The target is the cell division protein ZapC.

Target sequence: MCKKTHRIIDFRPQANWYWLFDHNRAILTLNMGDRVIDIVYKPEMLILKFDQPVFFTIEDVANYMDLFEGPALGDYWPALRSQIILHALVANQFHKPIMPKNWLFESSVGEQPRVHKGDHIILKSSAIKEAKKYFVLDNDENFILCMLIEKSHGLTFNRNFVQFQIVKVTYDKIFATKADCNTLSQYV

Starting minibinder sequence: NNPGEEKEYTFDFSKLDEENQIFYKKYVLYKLKKETGLEWTDVEFEVKKLKDGTIRLTIRARP

Modelled complex:
């Protein structure tokens, strides 16, 4: 069923890849011709409307390929790898700035880890005490911008993040990456 | 890398039309300029169809 759609060559950028807002579903999409990838970010958080096709640029290809062919995401099947990267491109290029949300996450005990773009980290929700894996998109001296890799993360009794949602936190919220947190192939 | 050294990039595709050959040539030149600071103008490319139906684009560039 899905074996033919998991080839690396099926997820290399093409000149006909374009961003377009789907008004019927109120979501941003990336159209690949034979496939459409949905972007989970709320339209009001995007700096562009995408009312007409916005084609993949050479810079988009370069940024995509640096991650797609790089080591940070090498353990993910190509389809999930592509979704992570496309969300990262949107988060970095088209997303409005977000404020830190430290109160949603429990402070870790011990020495704060060194964190770089491309690392995987664990964040633990303060209310639910649920630990989930995130991918680091960017960081500065004070803050880390990261993306949820797992399907969901329960934050409070009434609130959860869904896969690919981004959050900004301080370094004291980071737990070490667990070896058993590597999830391959479960997400499309 | 040394000035005058040839750089080679290889990409495999399930389909490859002329528009994408040009697109990937531009991508390779962009990447080389970003990495080296030089304009790379001597570019050759080769398209080869492999036994499994995969199309291989090879791009060779010199400064």

All the structures and effects described here come from computation, and none was measured in an experiment.

The thing to know about the first candidate, Asp12→Tyr with Asn20→Asp, is that it leaves the predicted interaction about where it was. Binder position 12, in the first strand, hydrogen bonds to ZapC Arg12 through its backbone, which tyrosine can still do. In the binder's first helix, Asp20 keeps asparagine's contact with ZapC Gln14 and its hydrogen bond to the backbone of ZapC Ala15, and adds a bond to that glutamine. Even with a new salt bridge from binder Lys31 to ZapC Asp66, there is no net gain, so the starting design stays.

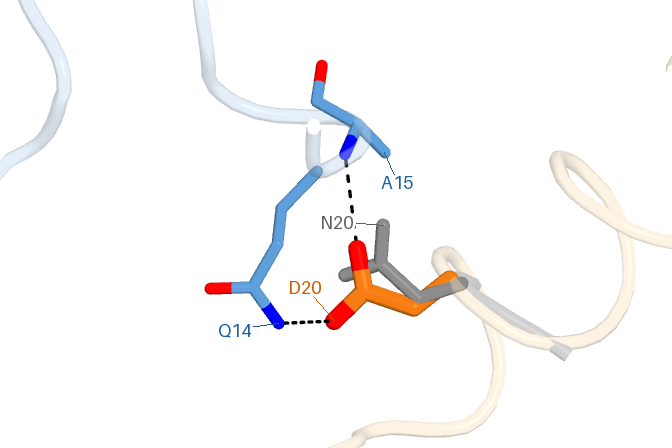
Asn20→Asp beside ZapC Gln14 and Ala15, with the old side chain in gray, the new one in orange and target residues in blue. Only one of the repeated predictions is pictured each time, with dashes for its possible hydrogen bonds; a bond that most other predictions lack is treated as absent in the text.

On Phe13→Tyr with Asn20→Phe: the pair seems to hurt predicted binding badly. The binder can no longer be placed reliably, so there are no new contacts to read. Its Phe13, in the first strand, only grazes ZapC Ile9 and Gln14 to begin with, whereas its Asn20 sits right against that target loop. A bulky ring may not fit at position 20, though either change could be responsible.

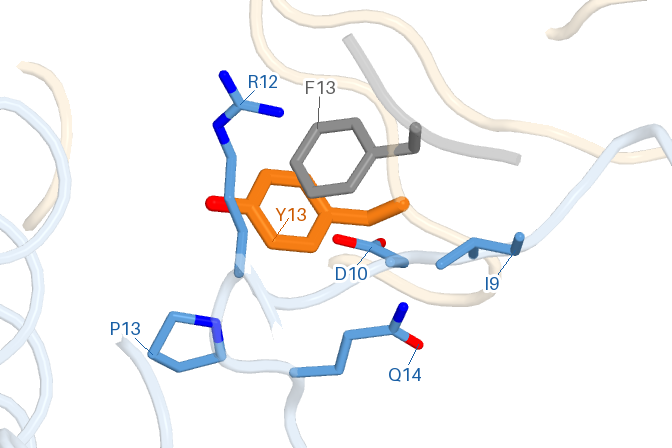
Phe13→Tyr with ZapC Ile9, Asp10, Arg12, Pro13 and Gln14.

Taken as a pair, Tyr30→Asn and Thr54→Ile are predicted to bind ZapC less tightly than the best design so far. The binder's Tyr30 reaches from the first helix across ZapC Ile58, Glu59 and Ala62, while the shorter asparagine meets only Ile58. In the binder's third strand, Ile54 gains contact with ZapC Ile9. The likely reading is that this cannot make up for losing a broad aromatic face against the target helix.

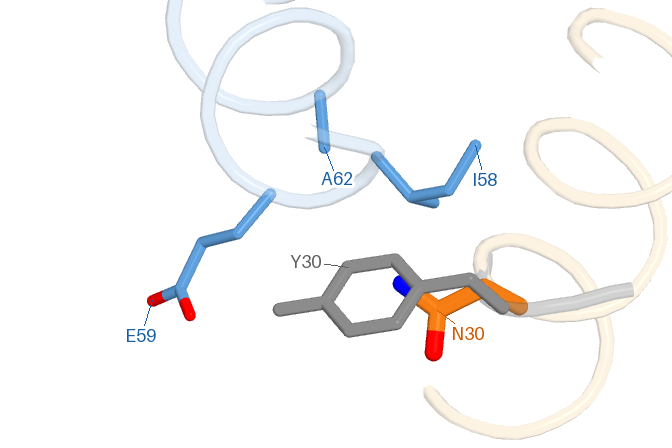
Tyr30→Asn with ZapC Ile58, Glu59 and Ala62.

In the model, Asn20→Thr makes the binder stickier toward ZapC, and this candidate becomes the best design so far. Threonine, like asparagine, rests on ZapC Gln14 and hydrogen bonds to the backbone of ZapC Ala15. The gains turn up elsewhere: binder Phe13, Ser14 and Phe23 now meet ZapC Arg12, Ile9 and Phe56, respectively. Perhaps the compact, branched side chain lets the neighboring parts of the binder settle closer.

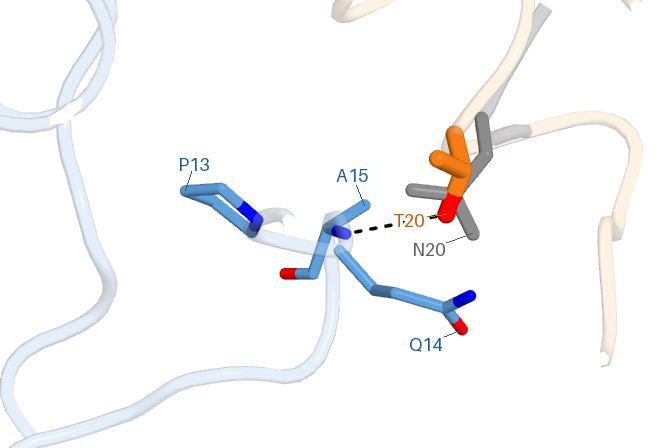
Asn20→Thr with ZapC Pro13, Gln14 and Ala15.

Where Leu16→His and Tyr24→Phe are made, predicted affinity falls sharply. Phe24, in the binder helix, still lies on ZapC Pro13 but lacks the hydroxyl that bonds to the proline's backbone. In the binder loop, Leu16 brushes ZapC Gln14, whereas histidine finds no lasting partner. Binder Phe13 and Ser14 also lose their contacts, and binder Glu35 ends up near the like-charged ZapC Asp66. The missing hydroxyl is a plausible cause, but it isn't tested separately.

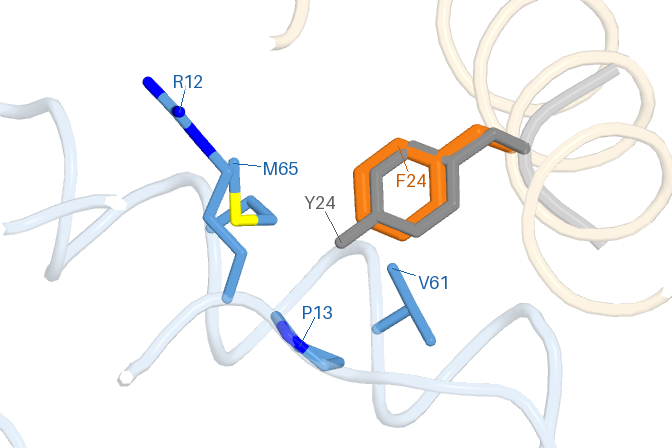
Tyr24→Phe with ZapC Arg12, Pro13, Val61 and Met65.

The main point about Ser14→Gly with Phe23→Leu is that it strengthens the predicted interaction, so both changes are carried forward alongside Thr20. The contacts don't explain why. Glycine in the binder loop gives up serine's packing against ZapC Ile9 and its hydrogen bond to ZapC Asp10. In the helix, Phe23 spans the target's Gln14, Ala15, Phe56, Thr57, Ile58 and Val61, of which leucine keeps only Ala15 and Val61.

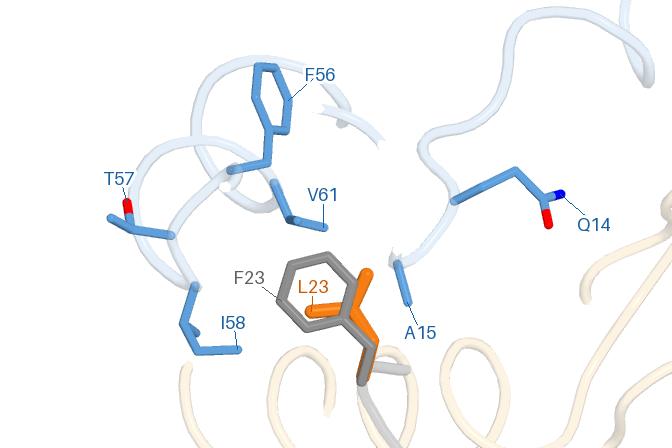
Phe23→Leu with ZapC Gln14, Ala15, Phe56, Thr57, Ile58 and Val61.

As for Gly14→Trp, it seems not to matter for predicted binding. Where glycine hardly reaches the target, tryptophan lies across ZapC Ile8, Ile9 and Asp10 and makes a backbone hydrogen bond to the aspartate. Meanwhile, binder Lys15 comes near the similarly positive ZapC Arg7, and binder Leu23 leaves ZapC Ala15. The gains and costs may cancel, and glycine stays.

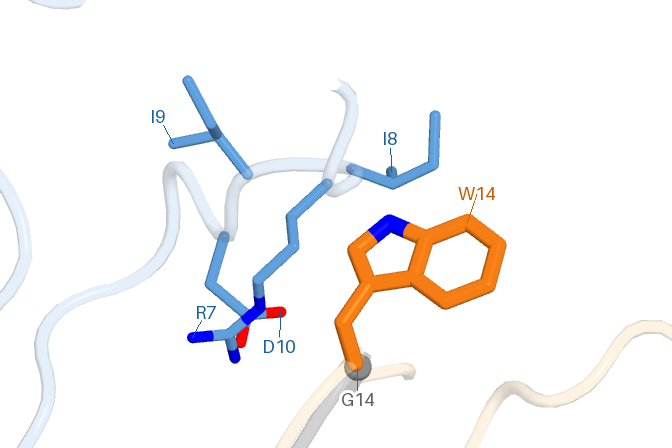
Gly14→Trp with ZapC Arg7, Ile8, Ile9 and Asp10.

Taken alone, the Lys26→Glu candidate is expected to bind about as tightly as the best design so far. Either side chain leans from the binder helix onto ZapC Ile58, so the contact probably depends on the carbon stem more than on the charged tip. Binder Phe13 comes away from ZapC Arg12 at no evident cost.

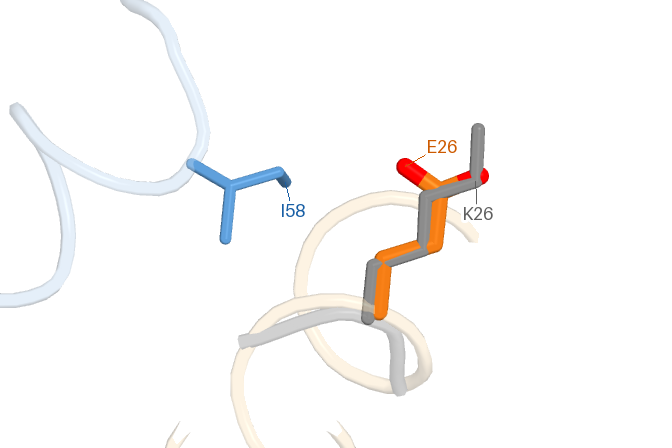
Lys26→Glu with ZapC Ile58.

In the prediction, Gly14→Ser leaves the binder no more or less sticky. Putting serine back restores the contact with ZapC Ile9 and the hydrogen bond to ZapC Asp10, a bond that may do little more than replace one to water. Glycine is kept, but with Leu23 present it doesn't appear necessary for the earlier gain.

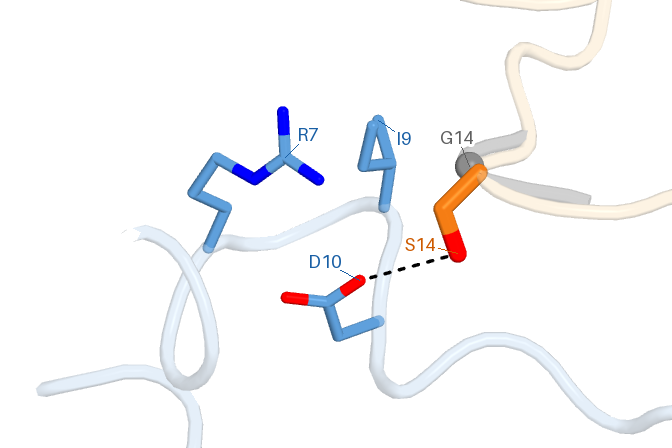
Gly14→Ser with ZapC Arg7, Ile9 and Asp10.

Where Lys15→Asn is made, computed affinity is preserved. This binder loop residue holds ZapC Gln14 through a backbone hydrogen bond, which asparagine makes too, so the lysine's length and charge seem dispensable. Binder Phe13 again loses touch with ZapC Arg12, and the change is not adopted.

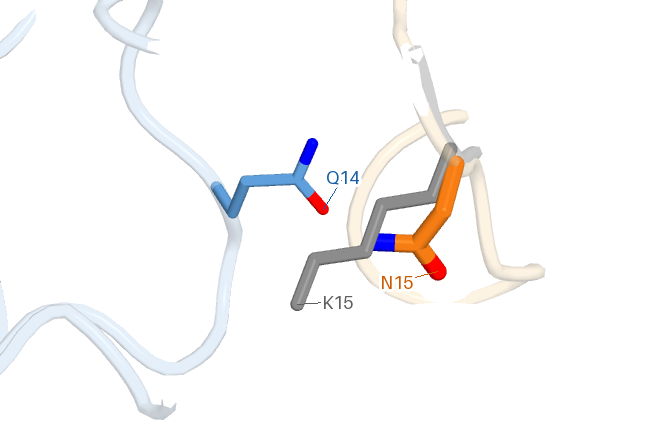
Lys15→Asn with ZapC Gln14.

The thing to know about Asp12→Ile with Thr54→Leu is that it leaves the modelled interaction about as strong as before. Both new strand residues put hydrophobic side chains against ZapC Ile9, and binder position 12 keeps its backbone bond to ZapC Arg12, although binder Phe13 slips off that arginine. Surrounding an isoleucine with nonpolar groups is sensible chemistry, yet it brings no net benefit here.

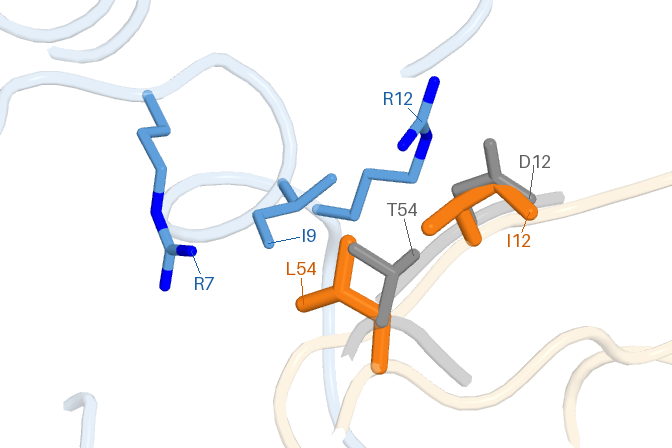
Asp12→Ile and Thr54→Leu with ZapC Arg7, Ile9 and Arg12.

On Leu23→Phe with Lys26→Glu: the combination seems to make no real difference to predicted binding. Phenylalanine regains its wide footprint, adding ZapC Gln14, Phe56, Thr57 and Ile58 to leucine's contacts, while binder Glu26 stays on ZapC Ile58. Since Glu26 is neutral by itself, the ring and leucine look roughly equivalent here. That leaves the gain from Ser14→Gly with Phe23→Leu hard to assign to either change.

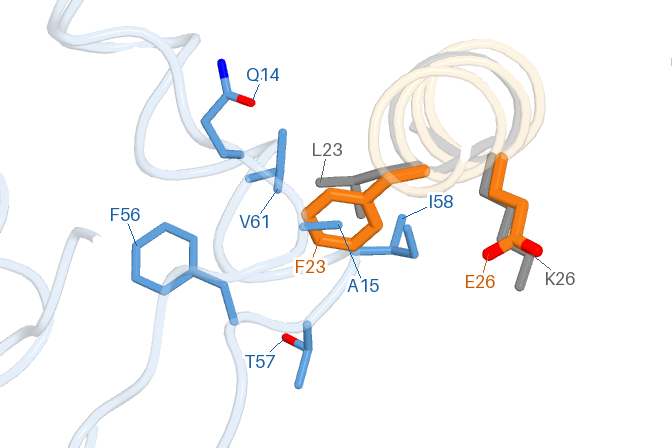
Leu23→Phe and Lys26→Glu with ZapC Gln14, Ala15, Phe56, Thr57, Ile58 and Val61.

On its own, the Thr20→Asn candidate is predicted to bind less tightly than the best design so far. In that design, binder Thr20 also hydrogen bonds to ZapC Gln14, and asparagine loses this bond while keeping the one to ZapC Ala15. The backbone bonds from binder Asp12 to ZapC Arg12 and from binder Lys15 to ZapC Gln14 go too, as does the packing of binder Phe13. This supports the idea that threonine helps seat the whole stretch along the target loop.

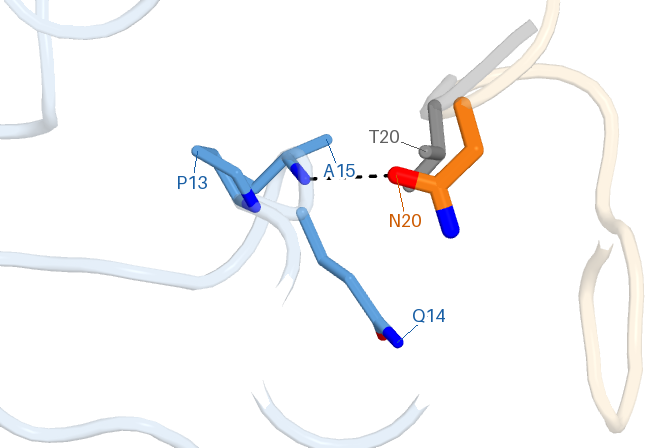
Thr20→Asn with ZapC Pro13, Gln14 and Ala15.

Modelled together, Thr20→Asn and Lys26→Glu leave the binder about as sticky as the best design so far, which is retained. Binder positions 15 and 20 again lose their bonds to ZapC Gln14, and Glu26 still touches ZapC Ile58. This time binder Asp12 keeps its bond and binder Gly14 gains a backbone bond to ZapC His6, although binder Phe11 leaves ZapC Met65. Those backbone bonds may compensate, so the cost of asparagine seems to depend on context.

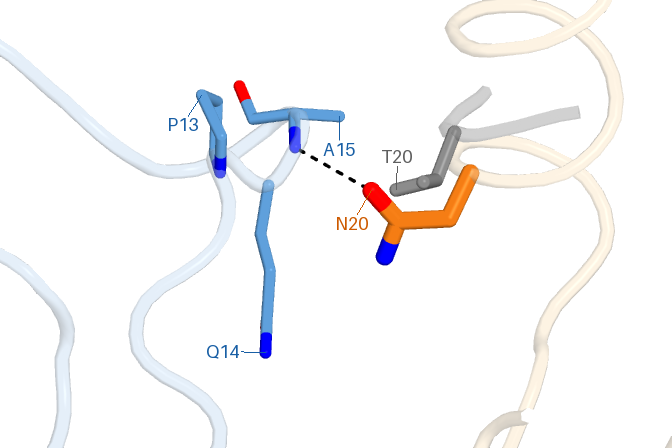
The Thr20→Asn change of this pair, with ZapC Pro13, Gln14 and Ala15.

With Lys15→His and Leu23→Thr in place, predicted affinity holds steady. Binder His15 keeps the backbone bond to ZapC Gln14 and also packs against that residue. The smaller, more polar Thr23 only skims ZapC Ala15, Ile58 and Val61. Either the histidine offsets the lost packing or position 23 is simply tolerant, and neither change is kept.

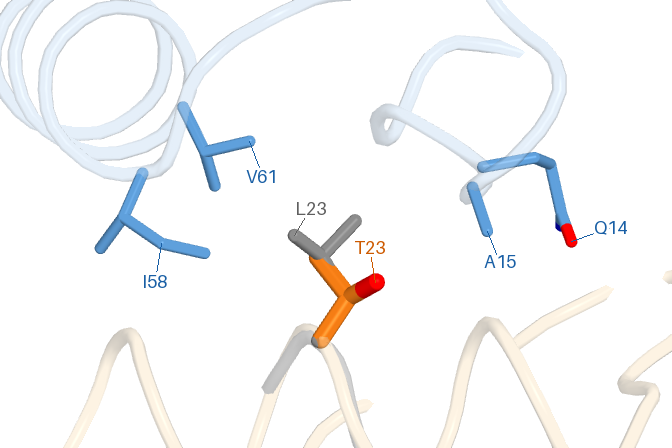
Leu23→Thr with ZapC Gln14, Ala15, Ile58 and Val61.

The main point about Leu16→Glu with Lys26→Val is that it weakens the predicted interaction. Binder Val26 still meets ZapC Ile58, but Glu16 loses leucine's light touch on ZapC Gln14, and binder Lys15 and Thr20 both lose their hydrogen bonds to that glutamine. Leucine may help shape the binder loop, or valine, which is a poor helix former, may disturb the helix. This candidate can't separate the two.

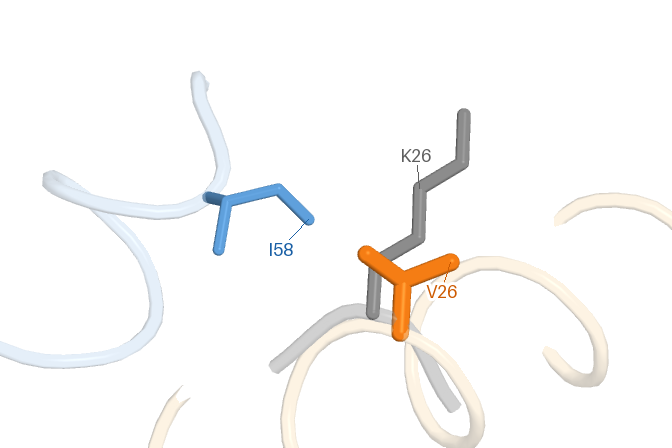
Lys26→Val with ZapC Ile58.

As for Lys26→Asn, it seems not to affect computed binding, and lysine stays. Asparagine maintains the contact with ZapC Ile58, while binder Thr54 picks up a hydrogen bond to ZapC Arg7. Positive, negative and neutral polar side chains all perform similarly here, which suggests that this part of the target is indifferent to their charge.

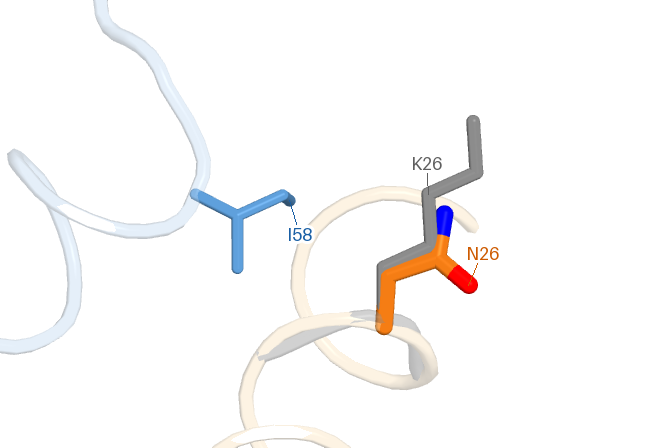
Lys26→Asn with ZapC Ile58.

Taken together, Phe11→Val and Thr20→Phe are expected to bind far less tightly than the best design so far. No dependable bound arrangement emerges. Valine shortens the strand residue that rests on ZapC Met65, and phenylalanine replaces the small polar residue bonded to ZapC Gln14 and Ala15. Both candidates carrying Phe20 fail this way, which casts suspicion on the ring, although each has a second change.

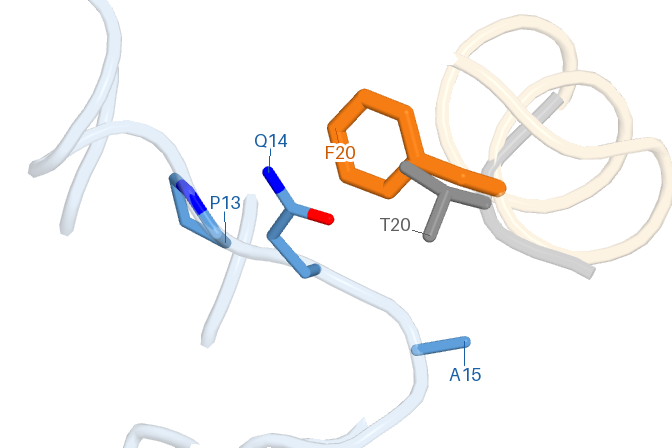
Thr20→Phe with ZapC Pro13, Gln14 and Ala15.

In the model, Leu23→Met with Thr54→Val makes the binder slightly stickier, and both changes are kept. Flexible methionine retains leucine's contacts with ZapC Ala15 and Val61 and extends to ZapC Pro13 and Gln14. Valine swaps threonine's hydroxyl for a methyl group and settles against ZapC Ile9, which threonine only grazes. Either improvement in nonpolar fit could account for the small gain.

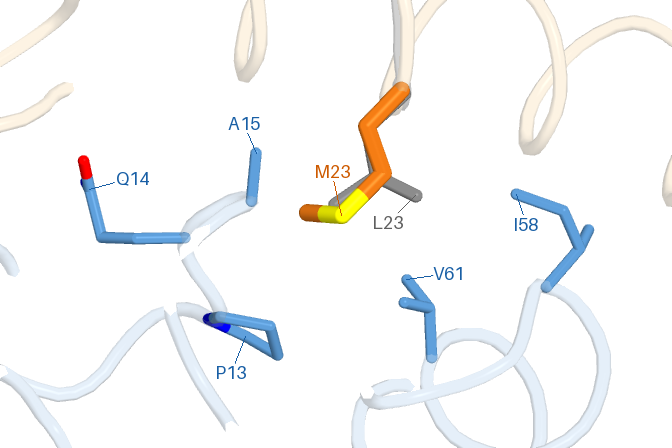
Leu23→Met with ZapC Pro13, Gln14, Ala15, Ile58 and Val61.

That candidate is the best overall. It differs from the start by Ser14→Gly, Asn20→Thr, Phe23→Met and Thr54→Val, its interface is modelled with confidence, and its predicted binding is far better than the starting design's.

Final sequence: NNPGEEKEYTFDFGKLDEETQIMYKKYVLYKLKKETGLEWTDVEFEVKKLKDGVIRLTIRARP

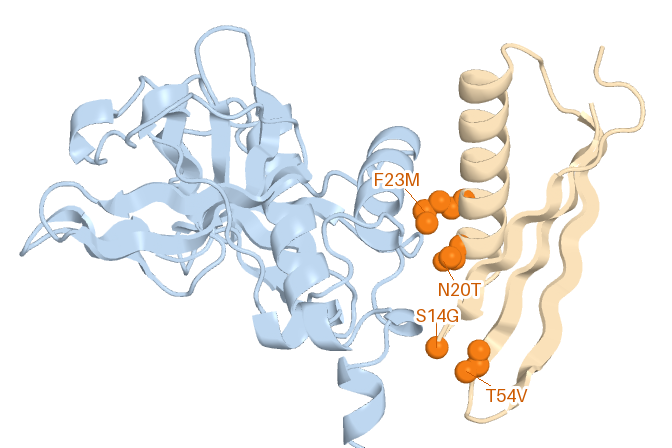
The final complex, with ZapC in pale blue, the binder in pale orange and the side chains that differ from the start as orange spheres.

The predictions favor a binder that follows ZapC's Arg12 to Ala15 loop with hydrogen bonds and covers its Ile58 to Met65 helix with aromatic side chains. Along the loop, the clearest preference is for a small, polar threonine at binder position 20. Binder Tyr24 bonds to the backbone of ZapC Pro13, while binder positions 12 and 15 use their own backbones and accept varied side chains. Binder Phe11, Tyr27 and Tyr30 cover the target helix, although Tyr27 is never varied.

Elsewhere on the binder, methionine at 23 together with valine at 54 has a slight edge, and positions 14 and 26 are fairly permissive. Extra contacts alone are no guarantee of better predicted binding. Above all, the predictions argue against a bulky ring at position 20. They also disfavor candidates that remove the hydroxyl of Tyr24, shrink Tyr30 or Phe11, or make Leu16 polar, with the caution that each of these warnings comes from paired changes.